Mutational analysis of a minibinder against a Chloroflexota SprT-like protein

A proline set between a glycine and a phenylalanine marks the binding site on the target, an SprT-like domain-containing protein from Chloroflexota. Its ring lies in a loop just past the end of a helix. All structures and effects described here are predictions, and none rests on a binding measurement.

Target sequence: MQLAFKFPKNSEPTAIESNVIEFSIPDSIYSIIEETINSNHYQILFPDIKISKSMKKTLGSYNYKNNQITLSFNLILFGKREEIESVVLHELAHAFTFSEYGPFTPSHGKEFRQICKGLNILPRSYVDVKIHKWKKKFMYLVICKNCYKNIIKKSKLNHLFCECGKEIFPDKWETVVYSENFNEFDSGLWIRL

Starting binder sequence: MLSRAERRRLRRLLRHFAFYFAQWASRWLQAEARGDEDAAARYRRWLIEIAKVMIELIRKLER

Backbone model:
Amino acid sequence: MQLAFKFPKNSEPTAIESNVIEFSIPDSIYSIIEETINSNHYQILFPDIKISKSMKKTLGSYNYKNNQITLSFNLILFGKREEIESVVLHELAHAFTFSEYGPFTPSHGKEFRQICKGLNILPRSYVDVKIHKWKKKFMYLVICKNCYKNIIKKSKLNHLFCECGKEIFPDKWETVVYSENFNEFDSGLWIRL
Amino acid sequence: MLSRAERRRLRRLLRHFAFYFAQWASRWLQAEARGDEDAAARYRRWLIEIAKVMIELIRKLER
């Protein structure tokens, strides 16, 4: 008599494995930029998009010397669609101002304000975003090599047991952050940094 | 020495500024043709500024 185990018991767990994702720039940002460029008469080349982890009060910037929009990492992680769109349109307004009025125009002057009016955005020099409402929850991730479950802990442990029973001696913990709003998902996600 | 990726980025930026140079040069010629001295002077200043940026990019590509 021989028992054949075609499938390990662990191969069919209903455990939540997909609530951890890799960070990437949301496609909606590229779509907003493309749609705005195409629906306006200002002729610009599609700007480079850069993410900055060091931006705290400033949520975006435009540099005409490298045709680059820089966006705050926290804005992308925690911002609502309306907040992200407002910042992106603000930076595009700077690009349009450069194209139409040249390099010597004050960055938030009359010309910039006219372009903002055409984009239906406020021409403020700061973004009206409630940054201090953003709760940042950082933890540490290791993946079990036996069952491939995500293990998230408040501290980096030298030794632990997985729910599957496997003893783990982690070589490297990854930092993860919880976000309720990332990429417009209805529920929160853990994002690998 | 610049990487292959950095050289591609700098060439794309050079095309970007060449695009504005051509656009603003066209505006400058139209202003000259209609005798709009204030506009022509304004566009001429823009062309000089962008030329400085393009020269810096060319110098980086030649290193």

The binder has 63 residues and meets the target with two helices. Helix 1 reaches target Q43, I44 and D48, the target segment from Y64 to N67, and the target helix end around F98 and S99. Helix 2 lies against the proline loop, target G102, P103 and F104. Each step mutates the working design, meaning the best binder found so far. Residues belong to the binder unless they are identified as the target's.

Step 1. V53L, in helix 2, is predicted to strengthen binding. Valine has no consistent contact with the target, whereas leucine grazes target Y64, which F17 stops touching. The longer side chain may help by reaching toward this ring, although so light a contact explains little. V53L enters the working design.

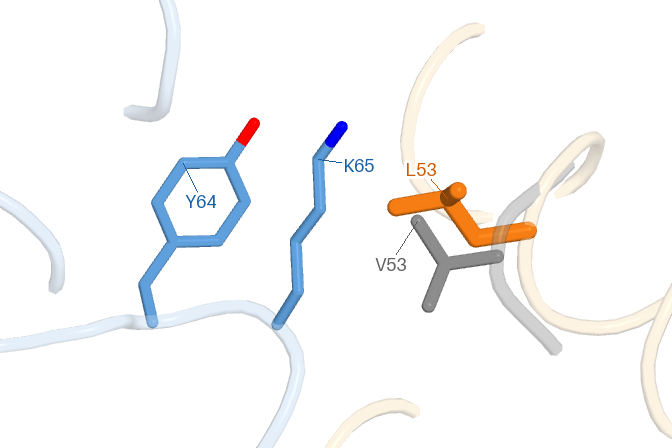
V53L beside target Y64 and K65, with the old side chain in gray, the new one in orange and target residues in blue. Each close-up shows one of several predicted models, with close polar atoms joined by dashes; a bond that most other predictions lack is treated as absent in the text.

Step 2. L13W, F17W and F19V, all in helix 1, give a poorer predicted binder. W17 adds contacts with target Y64 and F98 and a hydrogen bond to the target K65 backbone, but W13 loses target K65, and the small V19 loses target Q43 and I44. W24 also shifts toward target E100 and Y101, giving up target F98, P103 and a backbone hydrogen bond to S99. These losses may outweigh the gains, and the mutations are dropped.

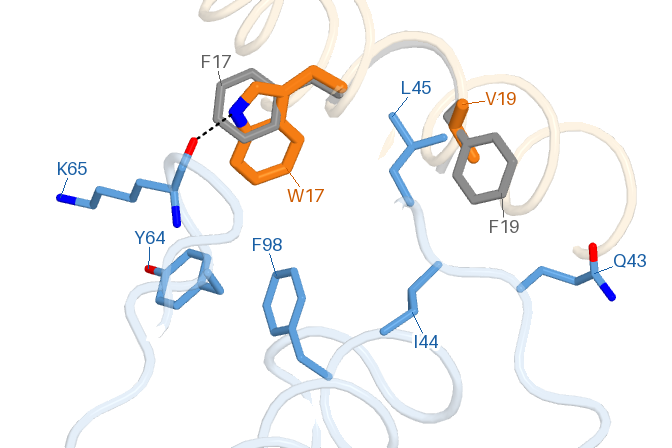
F17W and F19V with target Q43, I44, L45, Y64, K65 and F98.

Step 3. F17Q, Y20F and R45M are expected to hurt greatly. In the working design, F17 rests against target K65, Y20 against target I44, F98 and S99, and R45 against target F104. The variant, which sheds a ring, a hydroxyl and a charge, cannot be placed reliably on the target. It is discarded with the cause unresolved.

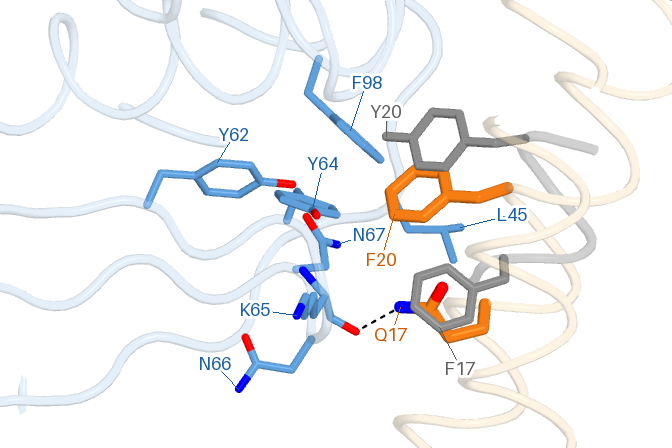
Y20F and F17Q near target Y64, K65, N66, N67 and F98.

Step 4. With Y20K, R45I and E49Q, predicted binding weakens sharply. K20 hydrogen-bonds to target S99 and the target Q43 backbone but lacks the packing of the tyrosine ring. In helix 2, R45 had touched target F104, and E49 target P103 and F104, yet neither replacement keeps a stable contact. The new polar bonds seem a poor exchange for the lost packing, and the working design stands.

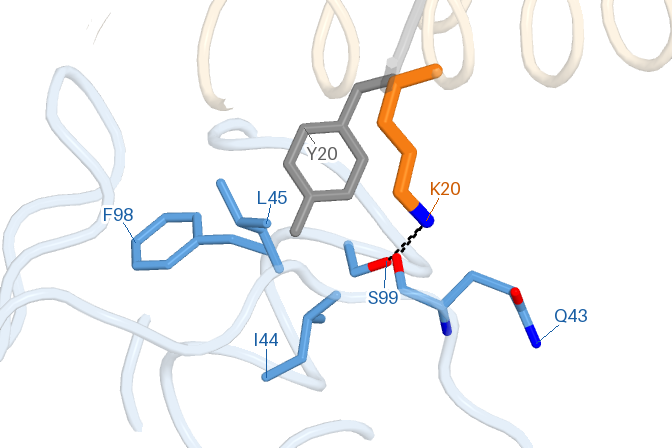
Y20K with target Q43, I44, L45, F98 and S99.

Step 5. F19Q, R45M and E49I yield a much poorer predicted binder and are not kept. F19 covers target Q43, I44 and L45, while the polar Q19 only brushes the last of these. M45 still meets target F104, but I49 leaves the proline loop, and W24 loses target F98 and its bond to the target S99 backbone. The contacts point more to positions 19 and 49 than to 45, without separating them.

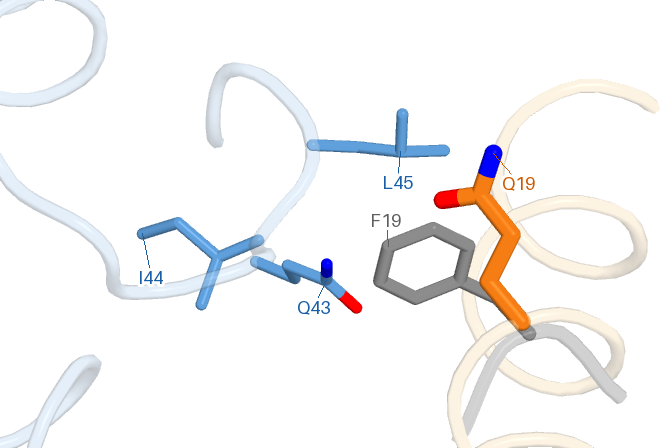
F19Q beside target Q43, I44 and L45.

Step 6. Y20T, R27E and W46F are predicted to weaken binding severely, and no dependable bound arrangement emerges. R27 had formed a salt bridge with target E100, which a glutamate could instead repel. The other mutations shrink the rings that lie on target F98 and along target E100 to F104. Any of the three could contribute, and all are set aside.

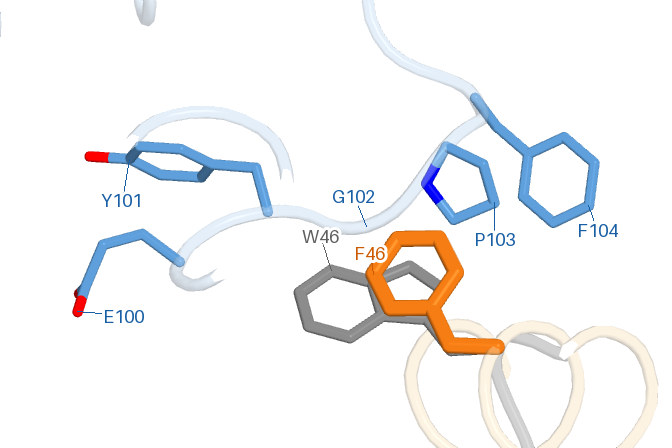
W46F with target E100, Y101, G102, P103 and F104.

Step 7. L13I, F19S and W46F are expected to hurt markedly. The binder's placement is uncertain, so only the old contacts offer clues. L13 had touched target K65 and N66, serine has little surface to offer target I44 and L45, and phenylalanine is smaller than the tryptophan that spans the proline loop. The working design is unchanged.

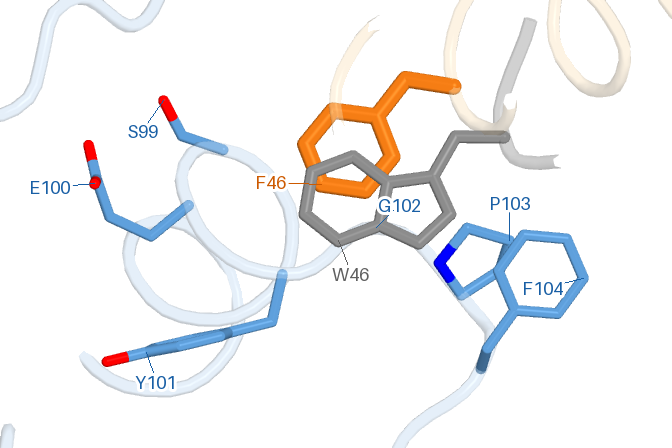
W46F alongside the target stretch from S99 to F104.

Step 8. R27Q, W46M and E49N make a far poorer predicted binder, with no trustworthy model of the complex. The mutations remove the charge paired with target E100 and replace two side chains that lie on target P103 and F104. A flexible methionine may be a poor substitute for a flat indole here, but its effect is not isolated. None is retained.

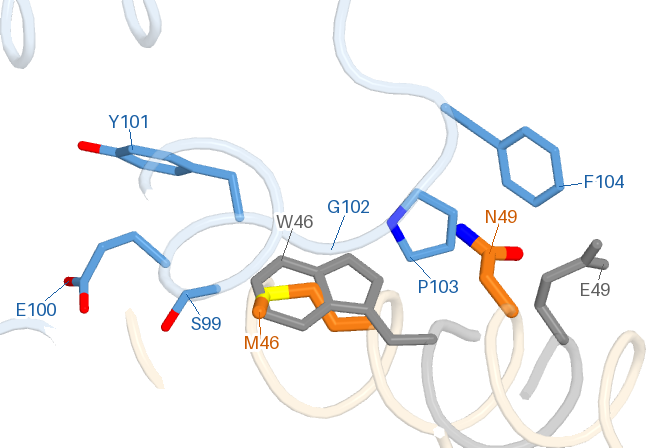
W46M and E49N with target residues S99 to F104.

Step 9. W46Y alone is predicted to weaken binding greatly. Tyrosine keeps target Y101, G102 and F104 and adds a hydrogen bond to the target Y101 backbone, but loses target E100 and P103. W24 and E49 also come away from target P103. The broad indole therefore appears both to cover the loop and to support its neighbours around the proline, which the new hydrogen bond does not make up for. W46 stays.

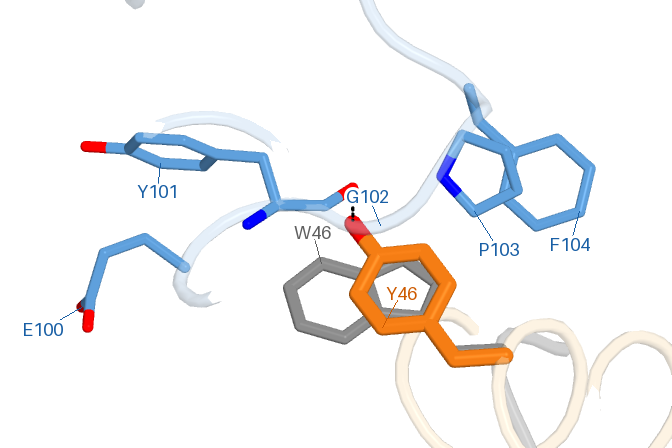
W46Y against target E100, Y101, G102, P103 and F104.

Step 10. E49D is expected to hurt severely. Glutamate lies against target P103 and F104, while the aspartate variant has no reliable position on the target. Because the charge is preserved and only a methylene group is removed, reach or shape probably matters here, though no new contacts are available to confirm this. E49 is retained.

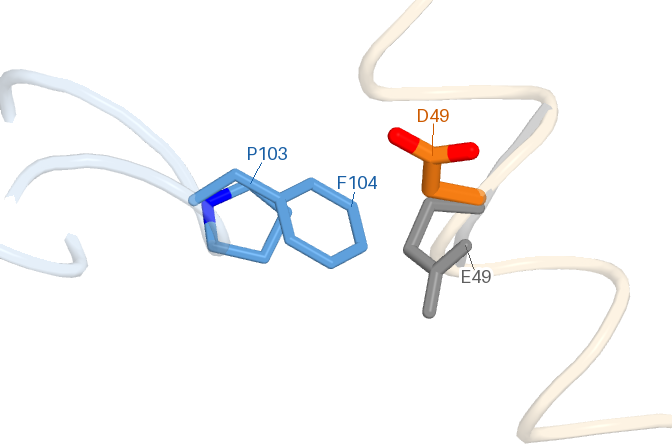
E49D next to target P103 and F104.

Step 11. Under F19Y, Y20R and R45Y, predicted binding falls steeply, and the complex is poorly defined. The mutations add a hydroxyl near target I44 and L45, a charge near target F98 and a rigid ring near target F104. Arginine, like lysine in step 4, may suit the largely nonpolar surroundings of position 20 poorly, but neither is tested alone. The set is rejected.

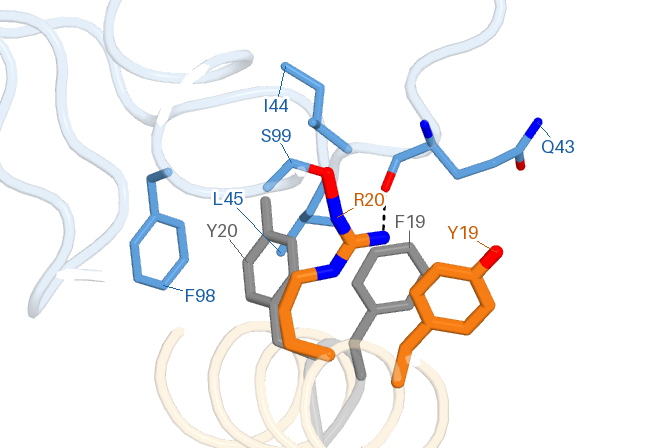
Y20R and F19Y with target Q43, I44, L45, F98 and S99.

Step 12. L13M, Q23K and R27L are expected to help. Q23 had hydrogen-bonded to the target Q43 backbone, whereas K23 bonds to both the backbone and side chain of target S99 and forms a salt bridge with target E100. It thus takes over much of the role of R27, one helical turn away, and L27 makes no lasting contact. M13 keeps target N66 but loses target K65. The relocated charge is a plausible source of the gain, though not an isolated one, and all three mutations join the working design.

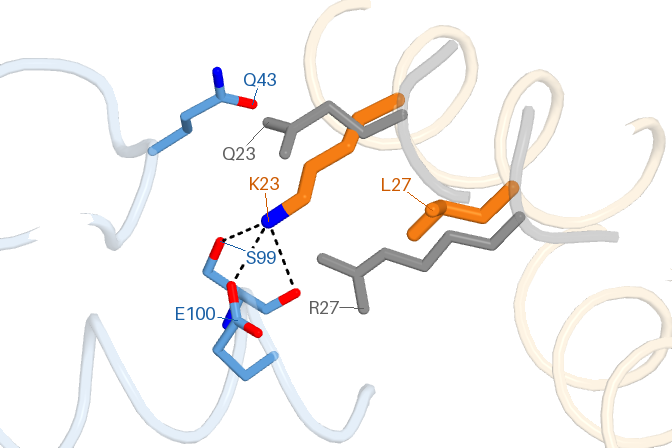
Q23K and R27L with target Q43, S99 and E100.

Step 13. M13L, H16Y and Y20L produce a better predicted binder. The restored L13 still touches target N66. Y16 gives up histidine's hydrogen bond to the target Y64 backbone, keeps target N67 and extends onto target I44 and L45, which F19 vacates. L20 preserves the contacts with target F98 and S99, suggesting that a ring is unnecessary there, and E49 gains packing and a hydrogen bond with target Y64. The benefit cannot be divided among the mutations, which are carried forward together.

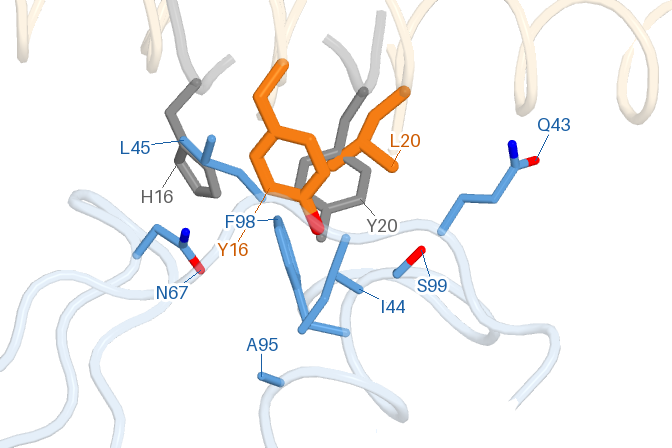
H16Y and Y20L among target I44, L45, N67, F98 and S99.

Step 14. L13F, L20T and I50S are predicted to weaken binding by a wide margin, leaving no credible docked arrangement. Phenylalanine adds bulk beside target N66. The other mutations put small polar groups where L20 had rested on target F98 and I50 had lightly touched it. Loss of nonpolar cover for that ring is one possible cause, and the variant is dropped.

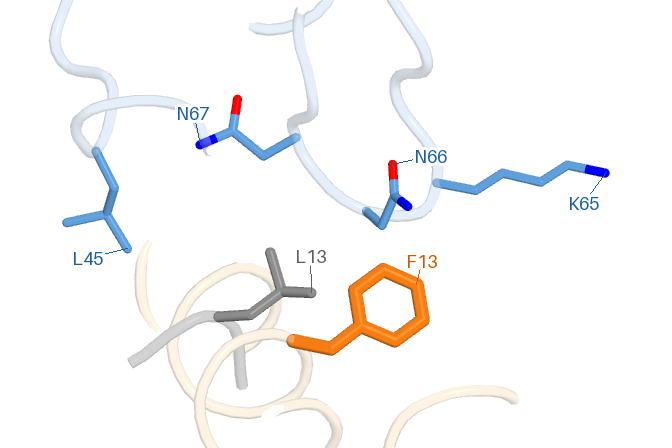
L13F near target L45, K65, N66 and N67.

Step 15. F17L, F19I and K23R are expected to hurt. F17 had skimmed target Y64, K65 and F98, of which L17 reaches only the last. I19 loses target Q43, and Y16 loses target N67. R23 reproduces lysine's hydrogen bonds and salt bridge, so removal of the two rings seems the likelier cause. The working design remains as it was.

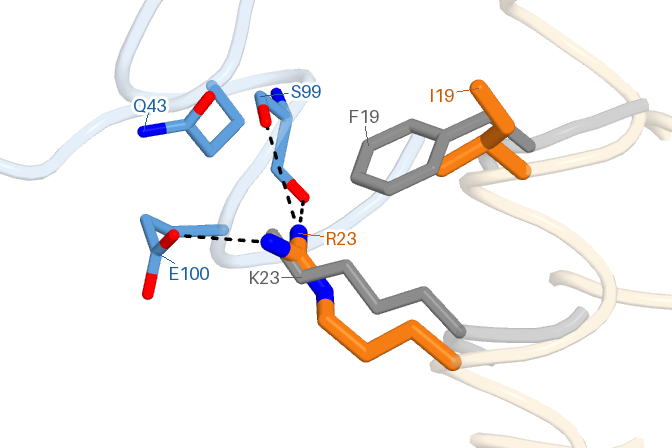
K23R and F19I with target Q43, S99 and E100.

Step 16. F17Y, L20S and L53I give a much poorer predicted binder and are not adopted. Y17 gains a hydrogen bond to the target Y64 backbone, and I53 lies on target Y64 and K65, as L53 does by this stage. S20, however, loses target F98 and S99, while nearby Y16 loses target N67, F19 loses target Q43, and K23 loses its bond to the target S99 side chain. Serine is plausibly too small and polar to seat this part of helix 1.

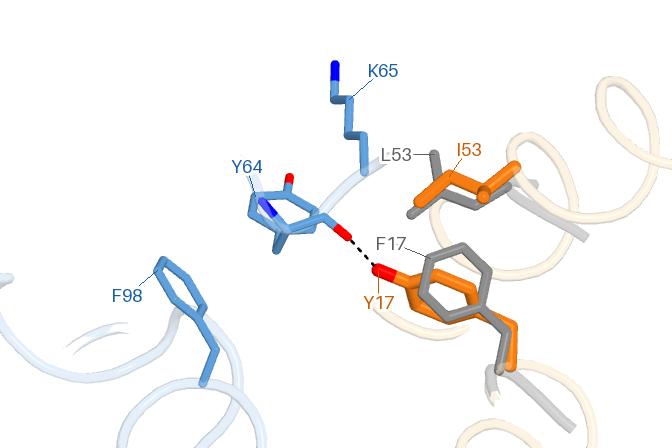
L53I and F17Y beside target Y64, K65 and F98.

The best design overall is the one from step 13, which differs from the start by H16Y, Y20L, Q23K, R27L and V53L. It is a far better predicted binder than the starting design, and its interface is modelled with confidence.

Final binder sequence: MLSRAERRRLRRLLRYFAFLFAKWASLWLQAEARGDEDAAARYRRWLIEIAKLMIELIRKLER

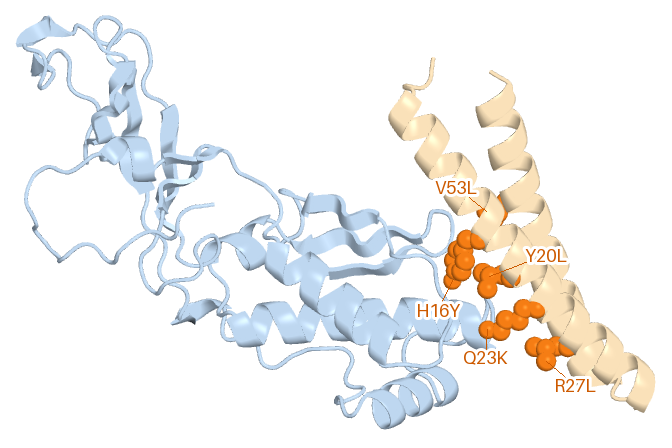
The whole final complex, with the target in pale blue, the binder in pale orange and the side chains that differ from the start as orange spheres.

The predictions favor a binder that surrounds target P103 with W24, W46 and E49. The evidence is clearest for tryptophan at 46 and glutamate at 49, where even conservative single mutations are very costly; the case for W24 rests on its contacts alone. Leucine at 53, beside target Y64 and K65, is the only gain shown in isolation. Combined mutations support tyrosine at 16 over target I44 and L45, a sizeable hydrophobic residue such as leucine at 20 against target F98, and a positive charge at 23 for target S99 and E100.

The predictions disfavor smaller side chains at 46 and 49, and small polar or charged ones at 20. Every variant that replaces F17, F19 or R45 also fares worse, though always alongside other mutations, so keeping these residues is the cautious choice. Added hydrogen bonds are not expected to help when they come at the expense of packing on target F98 or the proline loop.